Biochemist: Which surface of the target does this antibody Fv cover?

Structural biologist: The target is a thioredoxin family protein from Bacteroidota, possibly one domain of it. The Fv covers a short helix and the loops around it, a surface that mixes charged and hydrophobic side chains. All structures and outcomes here are computed predictions, plausible but untested by experiment.

Biochemist: The target sequence is: MEFLTNKNFDQKVLHNEKPVLVEIMTSSCPNCAAFDPIYKATEQANAEKADFFQLNAEDYLSIAKRYKVFGVPTLLYFRHGILVKKKSGIQSQEKMEKSISLIIGFSPEEAAAHEHKSLIQKLFGK

The starting Fv is: VH: EVQLAESGGGLVQPGGSLRLSCAASGFTLDDDFMHWVRQVTGNGLEWVSTIVGEEDTRYSDSVKGRFTVSRENAKNALFLQINGLRAGDTAVYYCARDNDDDSTSLGLWGRGTLVTVSS VL: DIQMTQSPSSLSASLGDRVTITCRASQTIRNFLNWYQQKPGKAPKLLIYGASSLEIGVPSRFSGSGSGTDFTLTISSLQPEDFATYYCQQSYFFTPWTFGQGTRLEIK

Numbering runs sequentially along each chain. H: and L: mark the antibody's heavy and light chains, and unprefixed residues are the target's. How does the Fv sit at first?

Structural biologist: The heavy chain meets Leu61, Ser62 and Lys65 on the helix, and Lys68 and Phe70 in the following loop. The light chain reaches Thr26, Ala57 to Asp59, Leu61 and Phe70 to Val72, with L:Arg30 forming salt bridges to Glu58 and Asp59. Each round modifies the current lead and is compared with it.

Biochemist: What does H:F33I do, in CDR-H1?

Structural biologist: It is predicted to be deleterious. H:Phe33 lies against Lys65, Lys68 and Phe70, and with isoleucine the model finds no reliable docking. A flat ring probably covers the lysines' aliphatic stems and Phe70 better than a short, branched side chain.

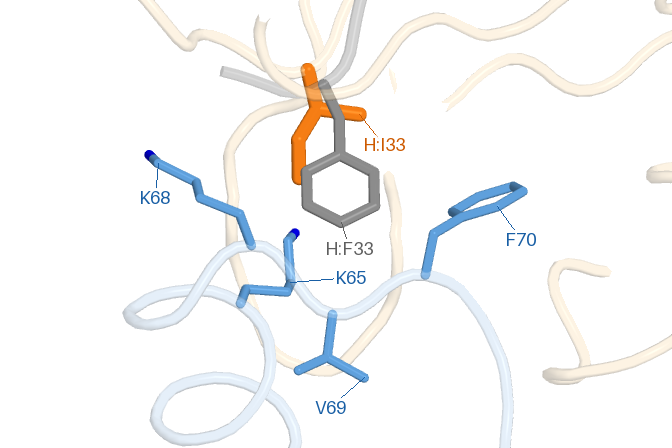
H:F33I overlaid on the earlier design's pose, with the old side chain gray, the new one orange, and target Lys65, Lys68, Val69 and Phe70 blue. Dashes in these pictures mark polar contacts in a single prediction; the text follows the consensus of the predictions, so the two can differ.

Biochemist: And H:E54P, in CDR-H2?

Structural biologist: That is predicted to be neutral. The glutamate only grazes Ser118 and Leu119, while proline rests against Ser118 and Ile120. This peripheral contact seems to add little, and H:Glu54 stays.

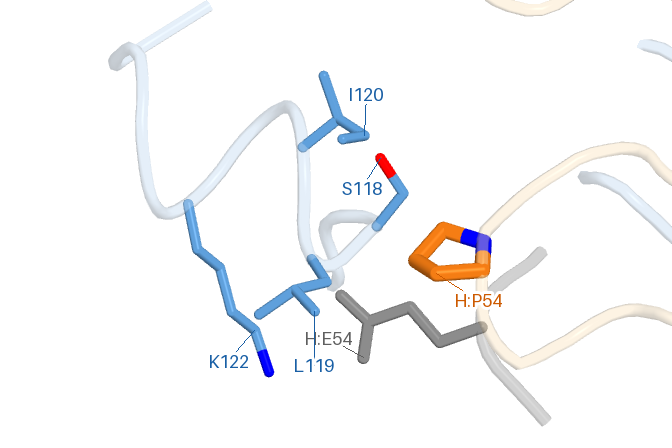
H:E54P with target Ser118, Leu119, Ile120 and Lys122.

Biochemist: How does H:F33L fare?

Structural biologist: Predicted binding is weaker. The ring's packing on Lys65, Lys68 and Phe70 again gives way to an uncertain complex. Leucine branches differently from isoleucine yet fails too, suggesting that hydrophobicity alone is insufficient here.

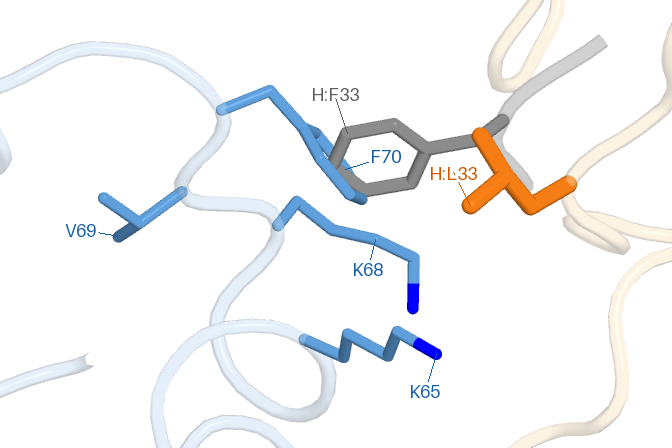
H:F33L with target Lys65, Lys68, Val69 and Phe70.

Biochemist: What about H:F33W?

Structural biologist: Predicted affinity is about the same. Tryptophan keeps phenylalanine's three partners and also reaches Val69. There is room for a larger aromatic, but without a clear gain the current lead keeps H:Phe33.

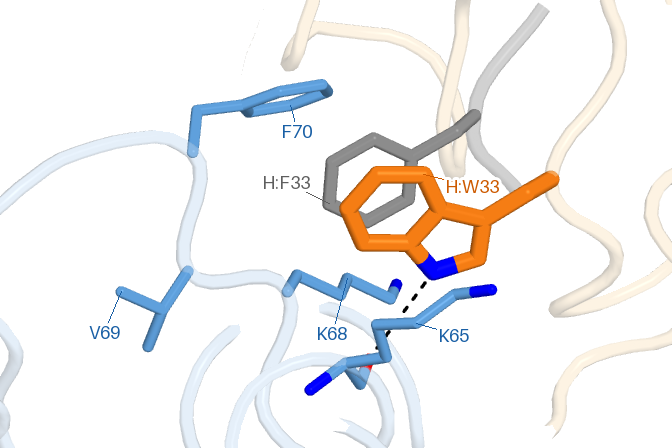
H:F33W with target Lys65, Lys68, Val69 and Phe70.

Biochemist: What comes of H:T104S, in CDR-H3?

Structural biologist: It is predicted to be beneficial, and the variant becomes the current lead. Threonine merely brushes Leu61 and Lys65, whereas serine hydrogen-bonds to Lys65. Losing the methyl group may let the hydroxyl turn toward the lysine.

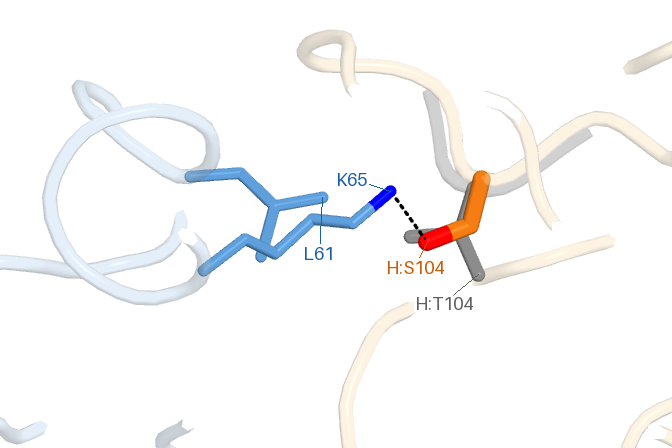
H:T104S with target Leu61 and Lys65.

Biochemist: And H:D102T, in the same loop?

Structural biologist: This variant is expected to be a much weaker binder, and it is dropped. H:Asp102 nestles against Leu61 and Ser62, hydrogen-bonding to both backbones and to the serine side chain. With threonine, the Fv cannot be placed with confidence. A carboxylate can accept several hydrogen bonds at once, which a lone hydroxyl probably cannot match.

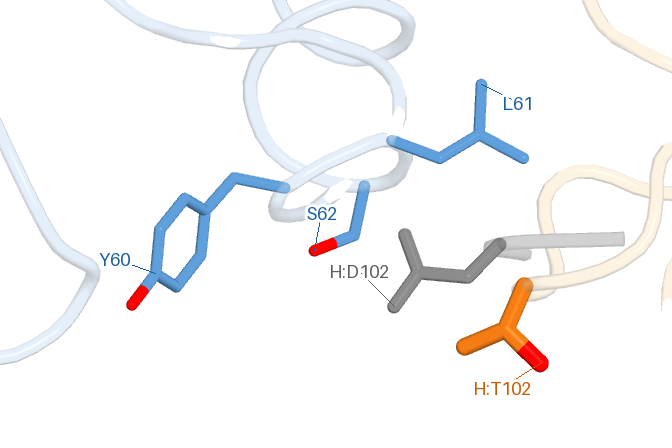
H:D102T with target Tyr60, Leu61 and Ser62.

Biochemist: What happens with H:F33S?

Structural biologist: Predicted affinity is far lower. In the current lead, the ring touches Lys65, Lys68, Val69 and Phe70, and serine leaves no dependable binding mode. Being small and polar, it presumably leaves that patch uncovered.

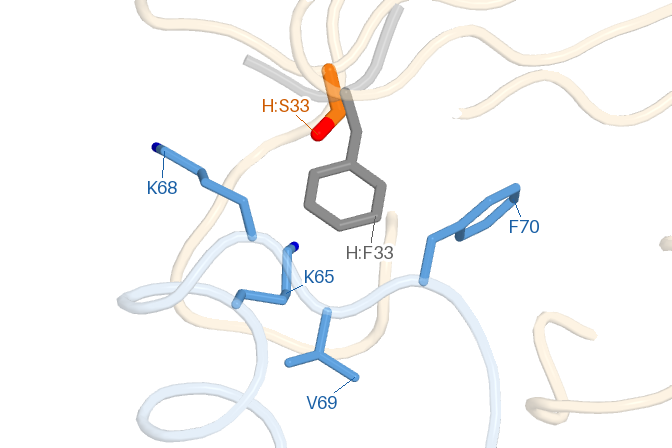
H:F33S overlaid on the earlier design's pose, with target Lys65, Lys68, Val69 and Phe70.

Biochemist: How about L:F93V, in CDR-L3?

Structural biologist: Predicted binding is stronger, so the substitution is carried forward. Phenylalanine sits against Ala57 and Leu61, and valine against Glu58 and Leu61. Elsewhere, H:Asp31 trades a hydrogen bond to Ser118 for a salt bridge with Lys68. The smaller side chain may let the whole Fv settle differently, though the local contacts alone do not explain the gain.

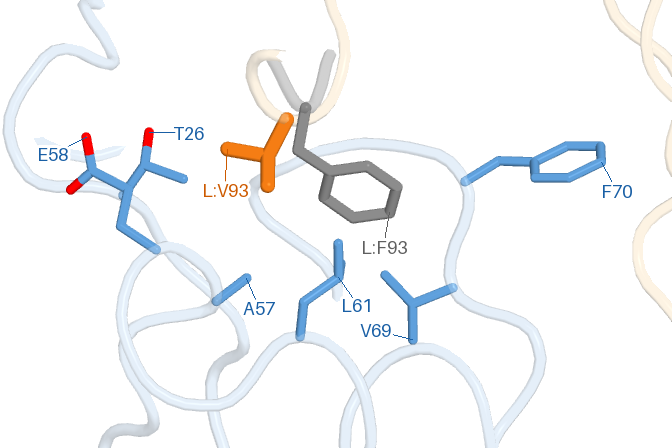
L:F93V with target Thr26, Ala57, Glu58, Leu61, Val69 and Phe70.

Biochemist: What does H:F33W do in this background?

Structural biologist: Here it is predicted to be beneficial, and it joins the current lead. Phenylalanine now contacts Lys65, Lys68 and Phe70. Tryptophan adds Val69 and a hydrogen bond to the Lys65 backbone, presumably through its indole NH. H:Asp102 also gains packing on Tyr60, and L:Tyr92 on Glu58.

That hydrogen bond is absent in the earlier tryptophan variant. H:T104S and L:F93V, alone or together, may position the ring to form it, so a neutral substitution can be worth revisiting once the background changes.

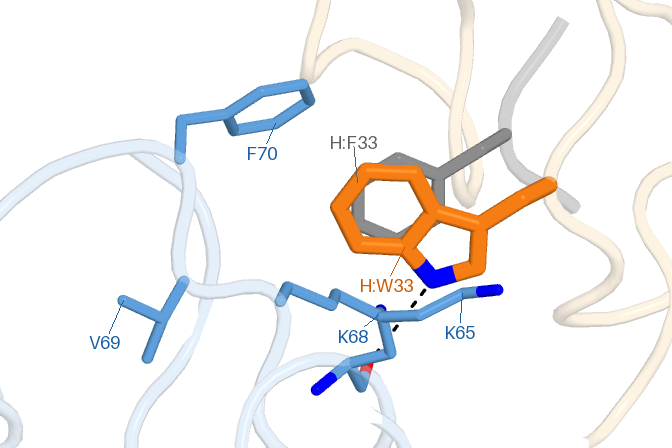
H:F33W with target Lys65, Lys68, Val69 and Phe70.

Biochemist: And H:W33E?

Structural biologist: It is predicted to be strongly deleterious, so tryptophan stays. Glutamate forms a salt bridge with Lys65, but gives up the indole's packing and backbone hydrogen bond. The H:Asp31 salt bridge to Lys68 disappears too, as does a backbone hydrogen bond from H:Asn99 to Lys65. Despite the nearby lysines, this position appears to need an aromatic surface more than a complementary charge.

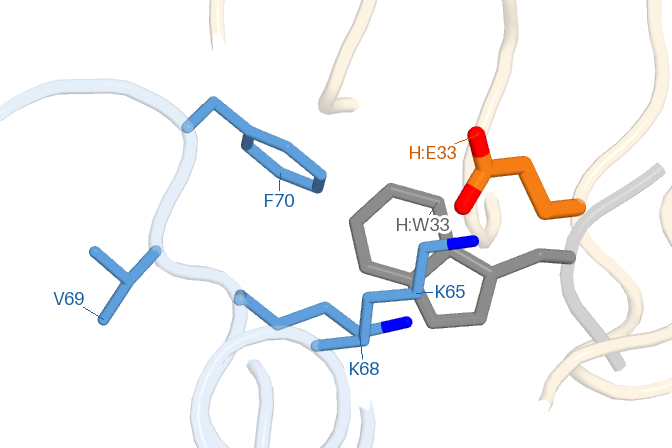
H:W33E with target Lys65, Lys68, Val69 and Phe70.

Biochemist: What about H:R58L in CDR-H2 together with L:F94S in CDR-L3?

Structural biologist: Predicted binding is much weaker, and neither is kept. Leucine preserves the arginine's contact with Phe70. L:Phe94, however, spans Thr26, Ala57, Val69, Phe70, Gly71 and Val72, of which serine retains only Gly71. L:Val93 also shifts from Glu58 to Thr26. Losing the ring from that largely nonpolar patch is the likelier cause, but this round cannot separate the two substitutions.

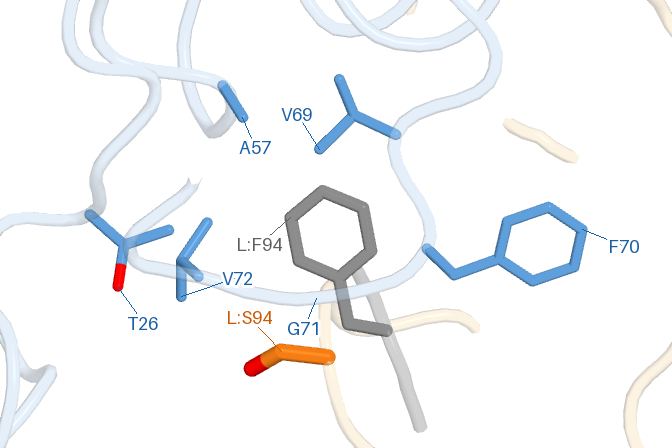
L:F94S with target Thr26, Ala57, Val69, Phe70, Gly71 and Val72.

Biochemist: And H:D100R together with H:D101G, in CDR-H3?

Structural biologist: Predicted affinity is higher, and both enter the current lead. H:Asp100 barely reaches Ser62, and the arginine only skims Ser62 and Lys65. H:Asp101 is likewise marginal to those two residues, whereas glycine hydrogen-bonds to Lys65 through its backbone. H:Asn99 gains a hydrogen bond to Lys65 as well. Glycine's flexibility may help the loop wrap the lysine, or less crowding of negative charges may ease its conformation. Neither substitution can be credited alone.

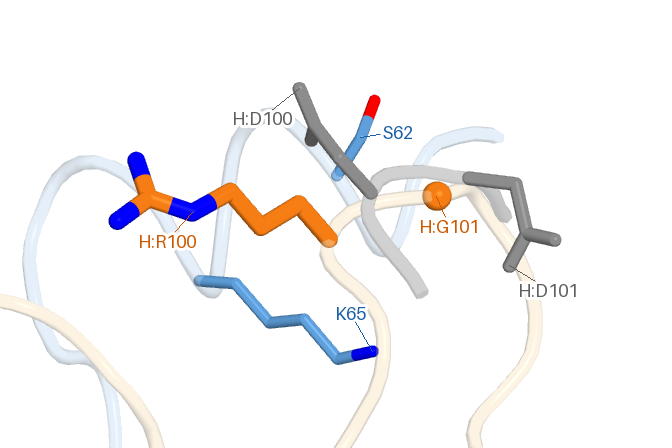
H:D100R and H:D101G with target Ser62 and Lys65.

Biochemist: What is the effect of H:S103N, also in CDR-H3?

Structural biologist: It is predicted to be neutral, so serine remains. H:Ser103 makes a backbone hydrogen bond to Lys65, while asparagine has no consistent target contact. The lysine's other partners may cushion the loss.

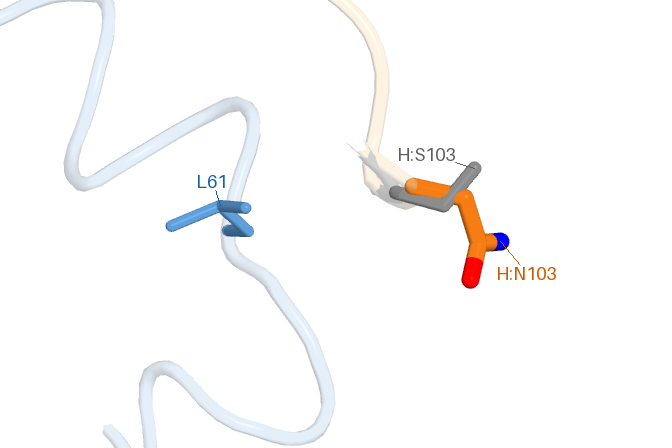
H:S103N with target Leu61.

Biochemist: How does H:E54P do on the current lead?

Structural biologist: Predicted binding is again essentially unchanged, and proline is not adopted. Glutamate makes glancing contact with Leu119 and Ile120, and this time proline holds no lasting contact. The position seems to lie outside the core of the interface.

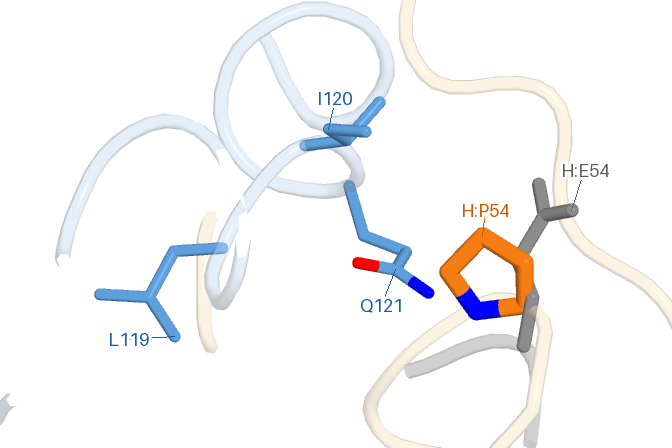
H:E54P with target Leu119, Ile120 and Gln121.

Biochemist: Which design is best overall?

Structural biologist: The one carrying H:F33W, H:D100R, H:D101G, H:T104S and L:F93V. It is expected to be a far stronger binder than the starting Fv, and its interface is modelled with confidence.

Its sequence is: VH: EVQLAESGGGLVQPGGSLRLSCAASGFTLDDDWMHWVRQVTGNGLEWVSTIVGEEDTRYSDSVKGRFTVSRENAKNALFLQINGLRAGDTAVYYCARDNRGDSSSLGLWGRGTLVTVSS VL: DIQMTQSPSSLSASLGDRVTITCRASQTIRNFLNWYQQKPGKAPKLLIYGASSLEIGVPSRFSGSGSGTDFTLTISSLQPEDFATYYCQQSYVFTPWTFGQGTRLEIK

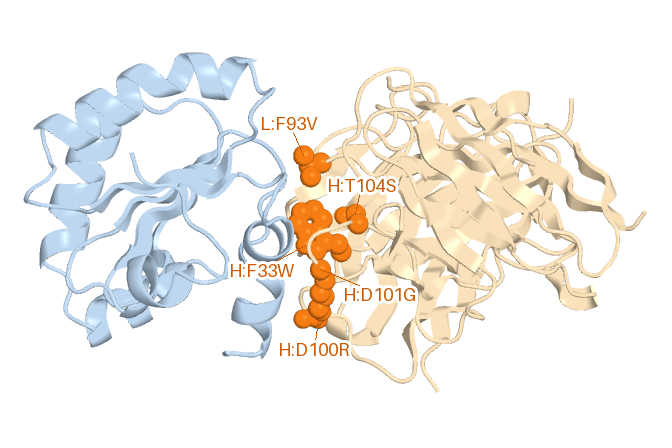
The whole final complex, with the target pale blue, the binder pale orange, and side chains that differ from the start as orange spheres.

Biochemist: So what does this target want from a binder?

Structural biologist: The predictions favor an aromatic at H:33, ideally tryptophan in this background, covering Lys65 and Lys68 to Phe70. They probably favor another at L:94, over Thr26, Ala57 and Val69 to Val72, while compact valine suits L:93.

Lys65 is the polar hub. It pairs with H:Asp98 and hydrogen-bonds to H:Asn99, H:Ser104 and the backbone of a CDR-H3 carrying H:Arg100 and H:Gly101. H:Asp102 anchors that loop to Leu61 and Ser62. Salt bridges from H:Asp31 to Lys68 and from L:Arg30 to Glu58 and Asp59 complete the modelled interface, though neither position is varied here.

The predictions argue against aliphatic, small polar or acidic side chains at H:33, threonine at H:102, and combining leucine at H:58 with serine at L:94. Proline at H:54 and asparagine at H:103 offer no predicted advantage.